The target is a BadM/Rrf2 family transcriptional regulator from Candidatus Coatesbacteria: MHVSTRSEYGCRAMLELARNHGRGRLSADEISNRQEIPERYLEQILLSLRRAGFIHSRRGPGGGYTLVRQPEEVNVADVIRTLDGHLAPVACASETAYQACTREDTCGLRWLWQTVRQDLASRLESTTFADLLKRETG

The starting design is a 71-residue minibinder: DDEDEEYEDGFTDEEADLMSRAFDRLVIRRSQGDGPRARRAARQLAELHRMLSNGAPRLDVIRFVRRVLAQ

Predicted starting complex, target first:
């Protein structure tokens, strides 16, 4: 599965907001410094997350970002889908390359890649940001 | 709050998409070994980070991004 840089950084931002949940707001600058994301790029990612309803924002002094929902209620797959438009399974180029190899469109390898894609999607759908935080303290 | 994300944050939605695609391409190229192309991608990624951190003009950033995508 290929996870874009945008989705990687988006998940990092969501994780920081989950860590801070219940403790006020985080600014883009604070998230940028903690996760080493260029602030101007992070701001575009945060805007996408806000438009999708994952986070609230507030301008001005004391402003910043918070999660809309509890960390236990937000799974990783939904964030990736929002930022990328899909969960990207195996590279489409490998399946496209089979077309150049004659008649491999319905071969057992296609079944394998589809199965791996489904398994990865299920894992990401069942993993919340609260689950990720638990791994940090363990 | 208004819906001003296309222009007032400095980058339009199209420009943000170009930046995302350039980041991805550079990260992938950097990860494909230790050869000259990977080292060039690492330098380009560092430069893009620096431009975005140091407040480079929007149009300079987009010109850089378009150059990356044209390769």
């Amino acid at each position: 599965m290929h996870v874009s840089t945008r989705s990687e950084y988006g998940c990092r931002a969501m994780l920081e907001l989950a860590r801070n949940h219940g403790r006020g707001r985080l600014s883009a600058d604070e998230i940028s410094n903690r996760q080493e994301i260029p602030e101007r790029y992070l701001e575009q990612i945060l805007l996408s997350l806000r438009r999708a309803g994952f986070i609230h924002s507030r301008r001005g002094p004391g402003g910043g970002y918070t999660l809309v929902r509890q960390p236990e209620e937000v799974n990783v797959a939904d964030v990736i889908r929002t930022l990328d438009g899909h969960l990207a399974p195996v590279a489409c180029a490998s399946e496209t390359a089979y077309q150049a190899c004659t008649r491999e469109d319905t071969c057992g390898l296609r079944w394998l890649w589809q199965t791996v894609r489904q398994d990865l999607a299920s894992r990401l759908e069942s993993t919340t940001f609260a689950d990720l935080l638990k791994r940090e303290t363990g | 709050d208004d819906e001003d994300e296309e222009y007032e944050d400095g980058f339009t939605d199209e420009e943000a998409d170009l930046m995302s695609r350039a980041f991805d391409r550079l990260v992938i190229r950097r990860s494909q070994g230790d050869g000259p192309r990977a080292r060039r991608a690492a330098r380009q990624l560092a430069e893009l980070h620096r431009m975005l951190s140091n407040g480079a003009p929007r149009l300079d950033v987009i010109r850089f991004v378009r150059r990356v995508l044209a390769q």

The site spans the target's helical residues Thr5, Arg6 and much of Glu39 to Arg51, with neighbouring loops and the strand around Ser57. It mixes arginines with greasier side chains such as Tyr41 and Leu47. The binder faces it with an N-terminal loop and its first two helices. All structures and outcomes here are computed by a model, not measured in an experiment.

Each step edits the running best, initially the starting design, and is compared with it.

## Step 1: Position 23

Phe23, in the binder's first helix, rests against target Thr5 and Tyr41. What happens when Phe23Met trades the ring for a flexible chain?

Prediction: The two designs are about level, so the running best stays. Methionine keeps both contacts, suggesting a ring is optional here. Elsewhere, binder Asp4 loses its salt bridge to target Arg59.

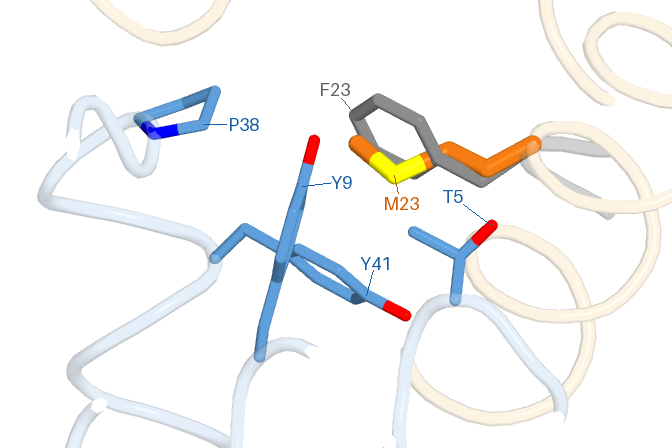
Phe23Met by target Thr5, Tyr9, Pro38 and Tyr41, with the old side chain gray, the new one orange and target residues blue. Throughout, dashed lines are the polar contacts of just the one model drawn; the text follows the consensus of the predictions, so the two can differ.

## Step 2: Position 19

Met19, in the same helix, only grazes target Gln44. How does the similarly sized but polar Met19Gln fare?

Prediction: It is a poorer predicted binder and is dropped. The model cannot place it with confidence, which so faint an original contact does not explain.

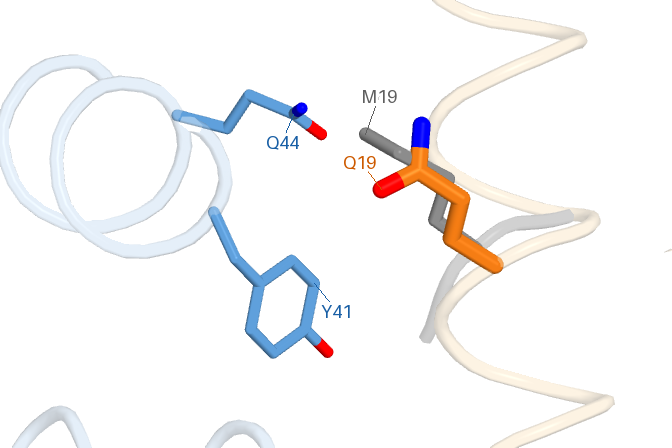
Met19Gln near target Tyr41 and Gln44.

## Step 3: Position 20

Ser20, also in the first helix, touches target Arg6 and hydrogen-bonds to Tyr41. What comes of Ser20Phe, which swaps the hydroxyl for a large ring?

Prediction: It comes out far ahead and becomes the running best. The ring lies against target Arg6, Tyr41, Gln44 and Ile45, probably burying surface that serine left open. Binder Met19 and Phe23 gain packing, and Leu52 gains a backbone hydrogen bond with target Arg40.

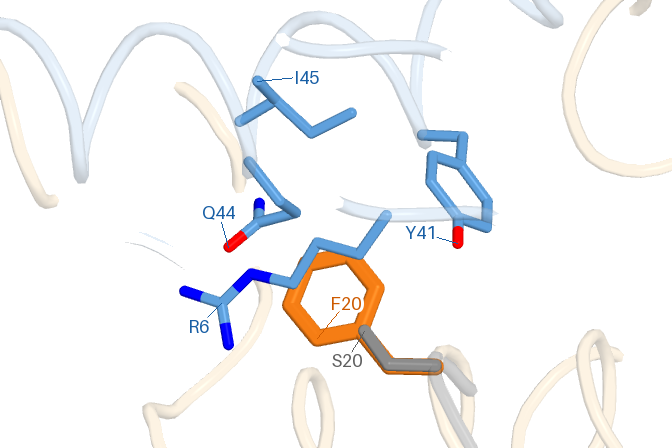
Ser20Phe among target Arg6, Tyr41, Gln44 and Ile45.

## Step 4: Positions 5, 19 and 51

The binder's loop residue Glu5 leans on target Arg59, Met19 on Tyr41 and Gln44, and second-helix Met51 brushes Arg40. What does Glu5Asn/Met19Leu/Met51Thr do?

Prediction: This variant falls behind and is set aside. Asn5 leaves Arg59 and only skims target Leu47, Arg50 and Tyr65; Leu19 keeps Tyr41 but loses Gln44; Thr51 stays marginal. Shorter reach may be the cost, though no edit can be singled out.

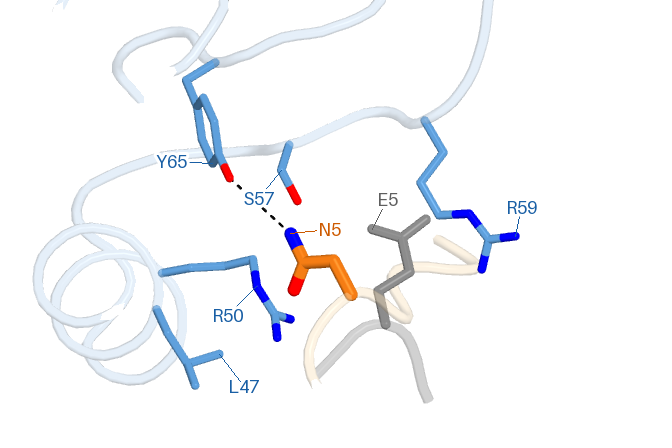
Glu5Asn with target Leu47, Arg50, Ser57, Arg59 and Tyr65.

## Step 5: Positions 6 and 20

Glu6, in the binder's loop, hardly meets target Leu47, while Phe20 sits among Arg6, Tyr41, Gln44 and Ile45. Where does Glu6Arg/Phe20Tyr land?

Prediction: Behind the running best, which stands. The new arginine lies against target Arg59, and Tyr20 loses Ile45. Either like charges side by side or a hydroxyl in a greasy spot could be responsible.

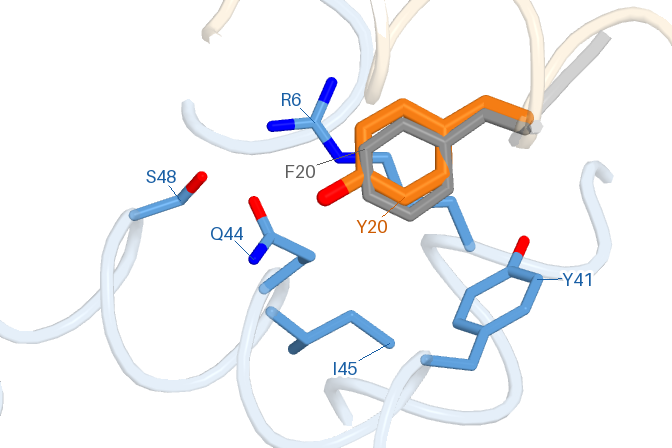
Phe20Tyr with target Arg6, Tyr41, Gln44, Ile45 and Ser48.

## Step 6: Positions 6, 10 and 49

Binder Glu6 has its faint contact with target Leu47, Gly10 has no lasting partner, and second-helix His49 touches target Pro38. What follows from Glu6Pro/Gly10Ala/His49Tyr?

Prediction: This is a better predicted binder, and all three edits carry forward. Tyr49 keeps Pro38, packs against target Glu36 and hydrogen-bonds to its backbone. Pro6 and Ala10 make no steady contact but may stiffen the loop, so the credit cannot be assigned.

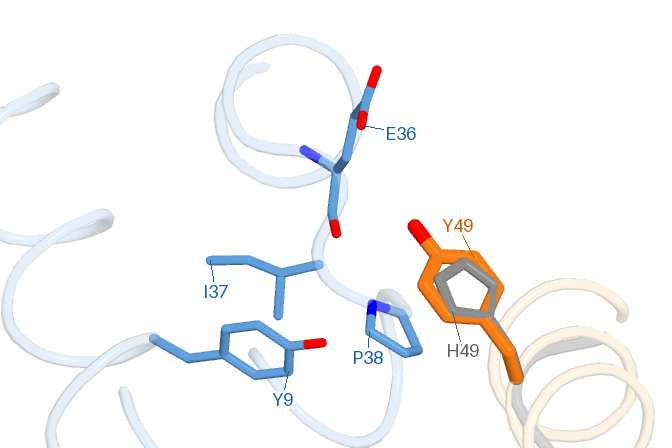
His49Tyr beside target Tyr9, Glu36, Ile37 and Pro38.

## Step 7: Position 52

Leu52, in the binder's second helix, nestles against target Pro38, Arg40 and Tyr41, with a backbone hydrogen bond to Arg40. What is the effect of trimming it with Leu52Ala?

Prediction: The design drops far behind, with no reliable placement, and is discarded. Alanine has the same backbone groups, so the missing hydrophobic bulk is the likely cause.

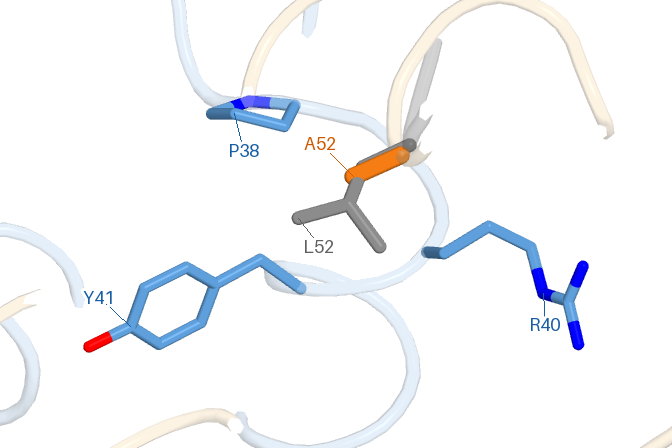
Leu52Ala by target Pro38, Arg40 and Tyr41.

## Step 8: Positions 4 and 23

The binder's loop residue Asp4 forms salt bridges with target Arg50 and Arg59, and Phe23 now touches Thr5, Tyr9, Pro38 and Tyr41. How does Asp4Tyr/Phe23Met compare?

Prediction: It comes out ahead and takes over as the running best. Tyr4 rests on target Leu47 and Arg50, Met23 keeps Thr5 and Tyr41, and binder Asp2 picks up target His56 and Ser57. Phe23Met alone was neutral, which hints that Tyr4 helps by reseating the loop, but that test used an earlier design.

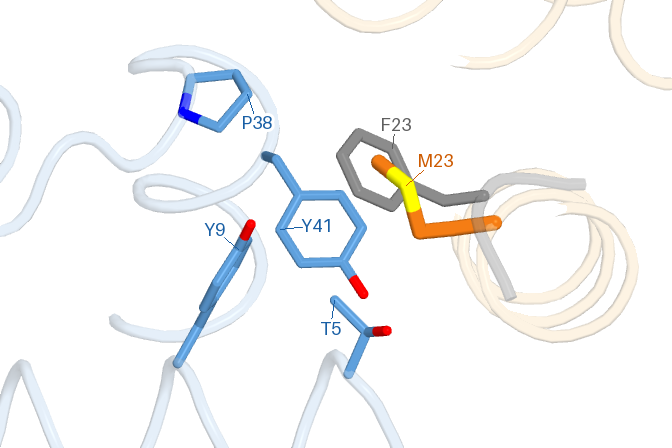
Phe23Met with target Thr5, Tyr9, Pro38 and Tyr41.

## Step 9: Position 24

Asp24, in the binder's first helix, touches target Ser4 and hydrogen-bonds to Thr5, including its backbone. What does the smaller, neutral Asp24Ser bring?

Prediction: A far poorer predicted binder, which the model cannot dock with confidence; Asp24 stays. A carboxylate suits the exposed backbone NH groups at the start of a helix, and serine probably lacks the reach and charge to substitute.

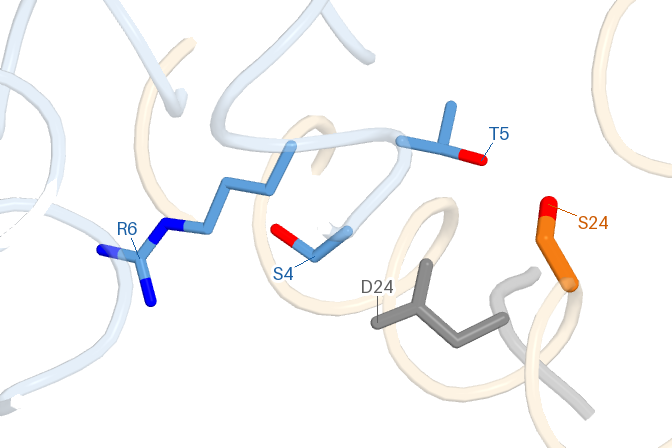
Asp24Ser, laid onto the earlier design's pose, by target Ser4, Thr5 and Arg6.

## Step 10: Position 3

Glu3, in the binder's loop, runs along the target's strand, hydrogen-bonding through its backbone to Ser57, touching Arg58 and bonding to the backbone of Arg59. How does Glu3Tyr do?

Prediction: There is no clear change, and the edit is not kept. Tyr3 only brushes those residues, and binder Asp2 loses several contacts. These losses do not explain the level result.

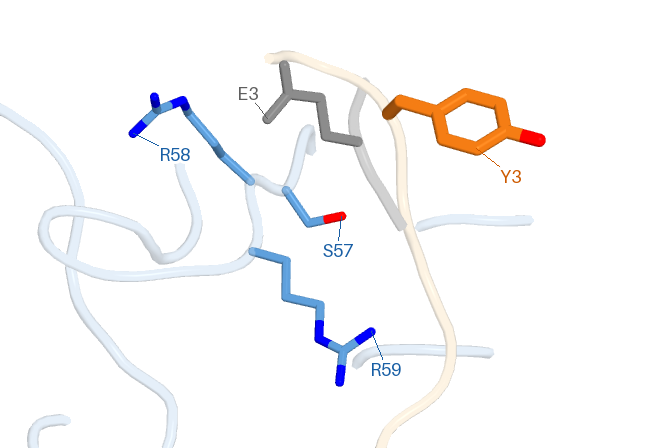
Glu3Tyr along target Ser57, Arg58 and Arg59.

## Step 11: Position 7

The binder's loop residue Tyr7 lies on target Glu43 and hydrogen-bonds to Tyr65. What happens when Tyr7Phe removes its hydroxyl?

Prediction: The result is roughly even, and Tyr7 remains. Phenylalanine keeps Glu43 and gives up the hydrogen bond, which apparently contributes little.

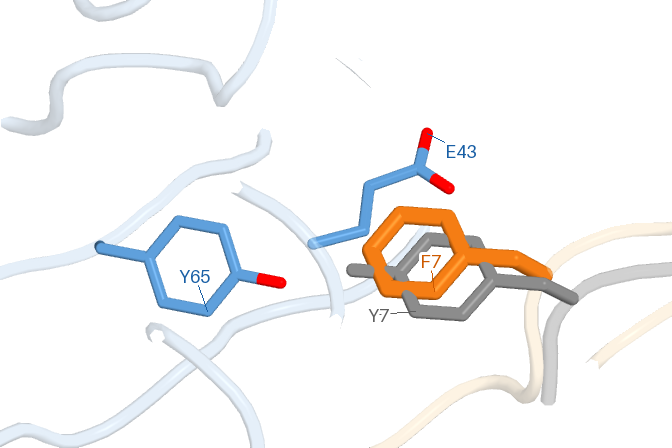
Tyr7Phe near target Glu43 and Tyr65.

## Step 12: Position 20

Binder Phe20 contacts target Arg6, Tyr41, Gln44 and Ile45. How does Phe20Ile, hydrophobic but branched, perform there?

Prediction: It finishes far behind, its position on the target uncertain, and is dropped. Greasiness alone seems insufficient: isoleucine offers neither the ring's broad face nor the original serine's hydrogen bond.

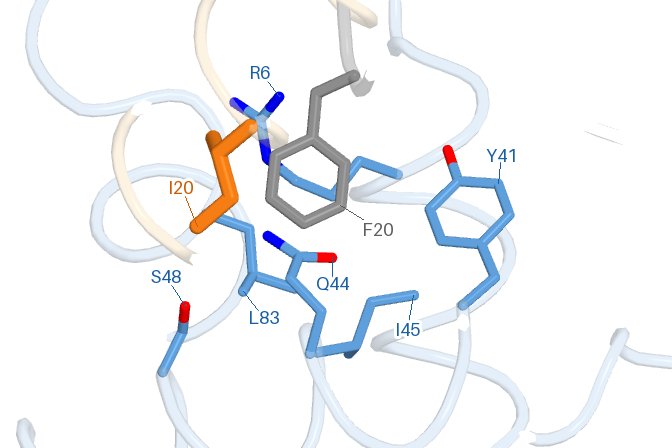
Phe20Ile with target Arg6, Tyr41, Gln44, Ile45, Ser48 and Leu83.

## Step 13: Positions 2, 49 and 60

The binder's loop residue Asp2 salt-bridges to target Arg50, touches His56 and hydrogen-bonds to Ser57. Tyr49 holds target Glu36 and Pro38, while third-helix Asp60 has no steady partner. What results from Asp2Glu/Tyr49His/Asp60Glu?

Prediction: The variant is a poorer predicted binder and goes no further. Glu2 merely grazes target Arg58 and Arg59, His49 keeps only Pro38, and Glu60 stays clear. Binder Glu3 and Tyr7 also lose hydrogen bonds. The longer acid may misalign the loop, though losing Tyr49 could matter as much.

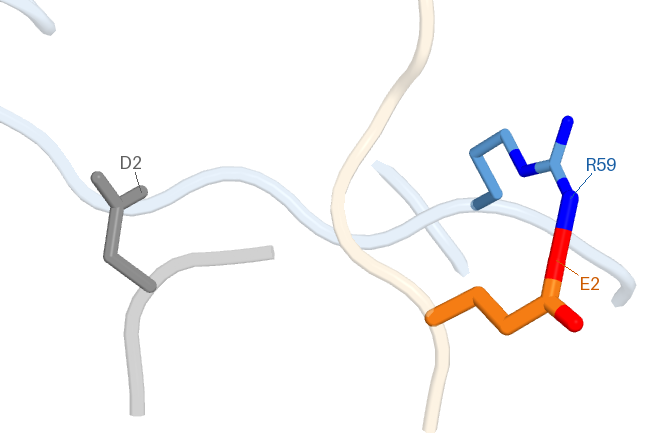
Asp2Glu near target Arg59, with the old binder laid onto the new pose.

## Step 14: Positions 3 and 9

In the binder's loop, Glu3 follows target Ser57 to Arg59, and Asp9 holds Arg40 by a salt bridge and a backbone hydrogen bond. Which way does Glu3Gln/Asp9Trp go?

Prediction: It comes out behind, leaving the running best unchanged. Gln3 retains only packing with Arg58, Trp9 only packing with Arg40, and binder Tyr7 loses its bond to target Tyr65. Since position 3 tolerated tyrosine, the lost Arg40 bonds are a plausible but unproven cause.

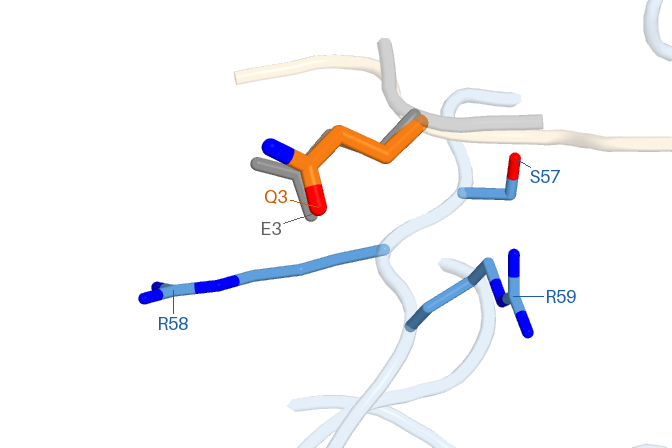
Glu3Gln beside target Ser57, Arg58 and Arg59.

## Step 15: Positions 13 and 49

Asp13, in the binder's first helix, pairs with target Arg51, and Tyr49 meets Pro38 and the backbone of Glu36. What does Asp13Leu/Tyr49Ile do to these edges?

Prediction: The design falls far behind and is not kept. Leu13 scarcely reaches Arg51, Ile49 holds only Pro38, and binder Asp24 slips off target Ser4. Neither new side chain can make polar bonds, so either or both may account for the drop.

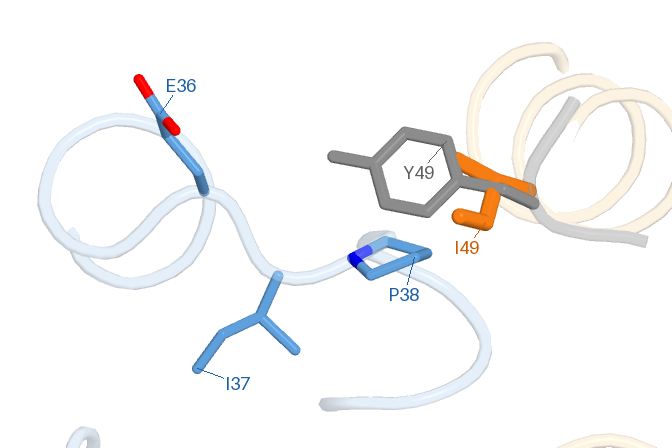
Tyr49Ile by target Glu36, Ile37 and Pro38.

## Step 16: Positions 1, 3 and 16

Binder Asp1 skims target Ser57, Glu3 lies along Ser57 to Arg59, and first-helix Ala16 sits against Gln44. How does Asp1Glu/Glu3Leu/Ala16Phe turn out?

Prediction: It is a far poorer predicted binder, lacks a trustworthy pose and is dropped. A ring may not fit where alanine already meets the target, although the loop edits could contribute.

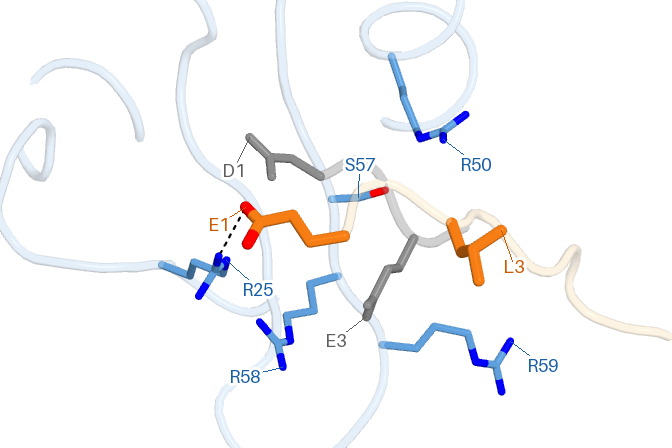
Glu3Leu and Asp1Glu with target Arg25, Arg50, Ser57, Arg58 and Arg59.

## Step 17: Positions 7 and 20

Binder Tyr7 contacts target Glu43 and Tyr65, and Phe20 contacts Arg6, Tyr41, Gln44 and Ile45. What does replacing both rings through Tyr7Asp/Phe20Ala give?

Prediction: It lands far behind, with no convincing placement, and the running best stays. Alanine probably leaves a gap at position 20, and Asp7 may repel target Glu43; the effects cannot be separated.

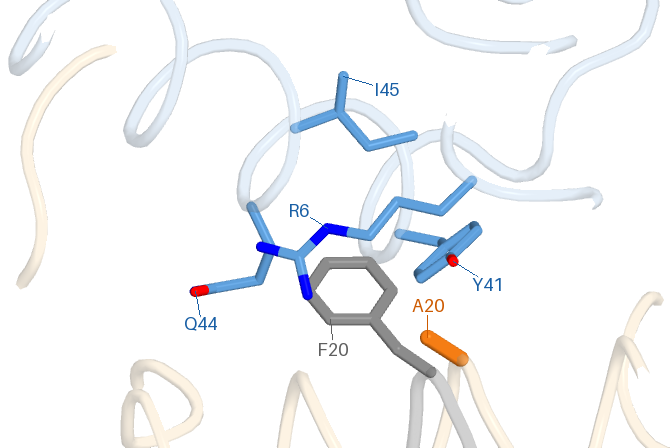
Phe20Ala among target Arg6, Tyr41, Gln44 and Ile45.

## What the predictions favor

The overall best comes from step 8 and carries Asp4Tyr/Glu6Pro/Gly10Ala/Ser20Phe/Phe23Met/His49Tyr. It is a far better predicted binder than the start, with a confidently modelled interface.

Its sequence is: DDEYEPYEDAFTDEEADLMFRAMDRLVIRRSQGDGPRARRAARQLAELYRMLSNGAPRLDVIRFVRRVLAQ

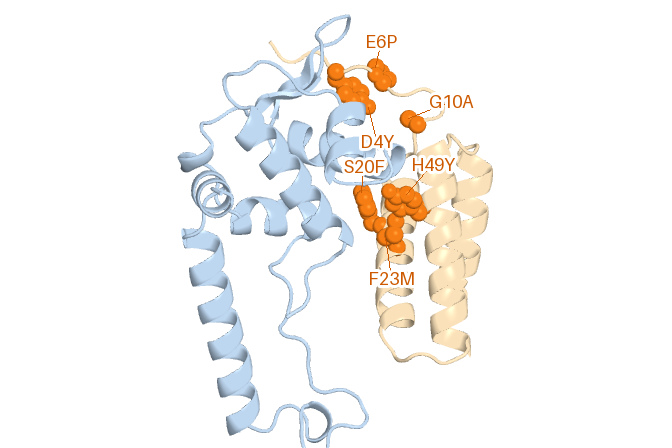
The final complex, target pale blue and binder pale orange, with side chains that differ from the start as orange spheres.

The predictions favor a hydrophobic cluster around target Tyr41, with polar anchors nearby. Single edits give the firmest support for phenylalanine at binder position 20, leucine's bulk at 52, and aspartate at 24 to engage target Thr5. Methionine is preferred over glutamine at 19, while 23 accepts methionine or phenylalanine and 7 accepts tyrosine or phenylalanine.

Combined edits suggest, less firmly, tyrosine at binder position 49 to reach the target's Glu36 backbone, tyrosine at 4 over target Leu47, and a small residue at 16. They also favor aspartates at 2, 9 and 13, facing target Arg50, Arg40 and Arg51 respectively.

Avoid shrinking binder Leu52 or Asp24, exchanging the ring at 20 for a smaller aliphatic side chain, or trading the polar anchors for hydrophobic residues.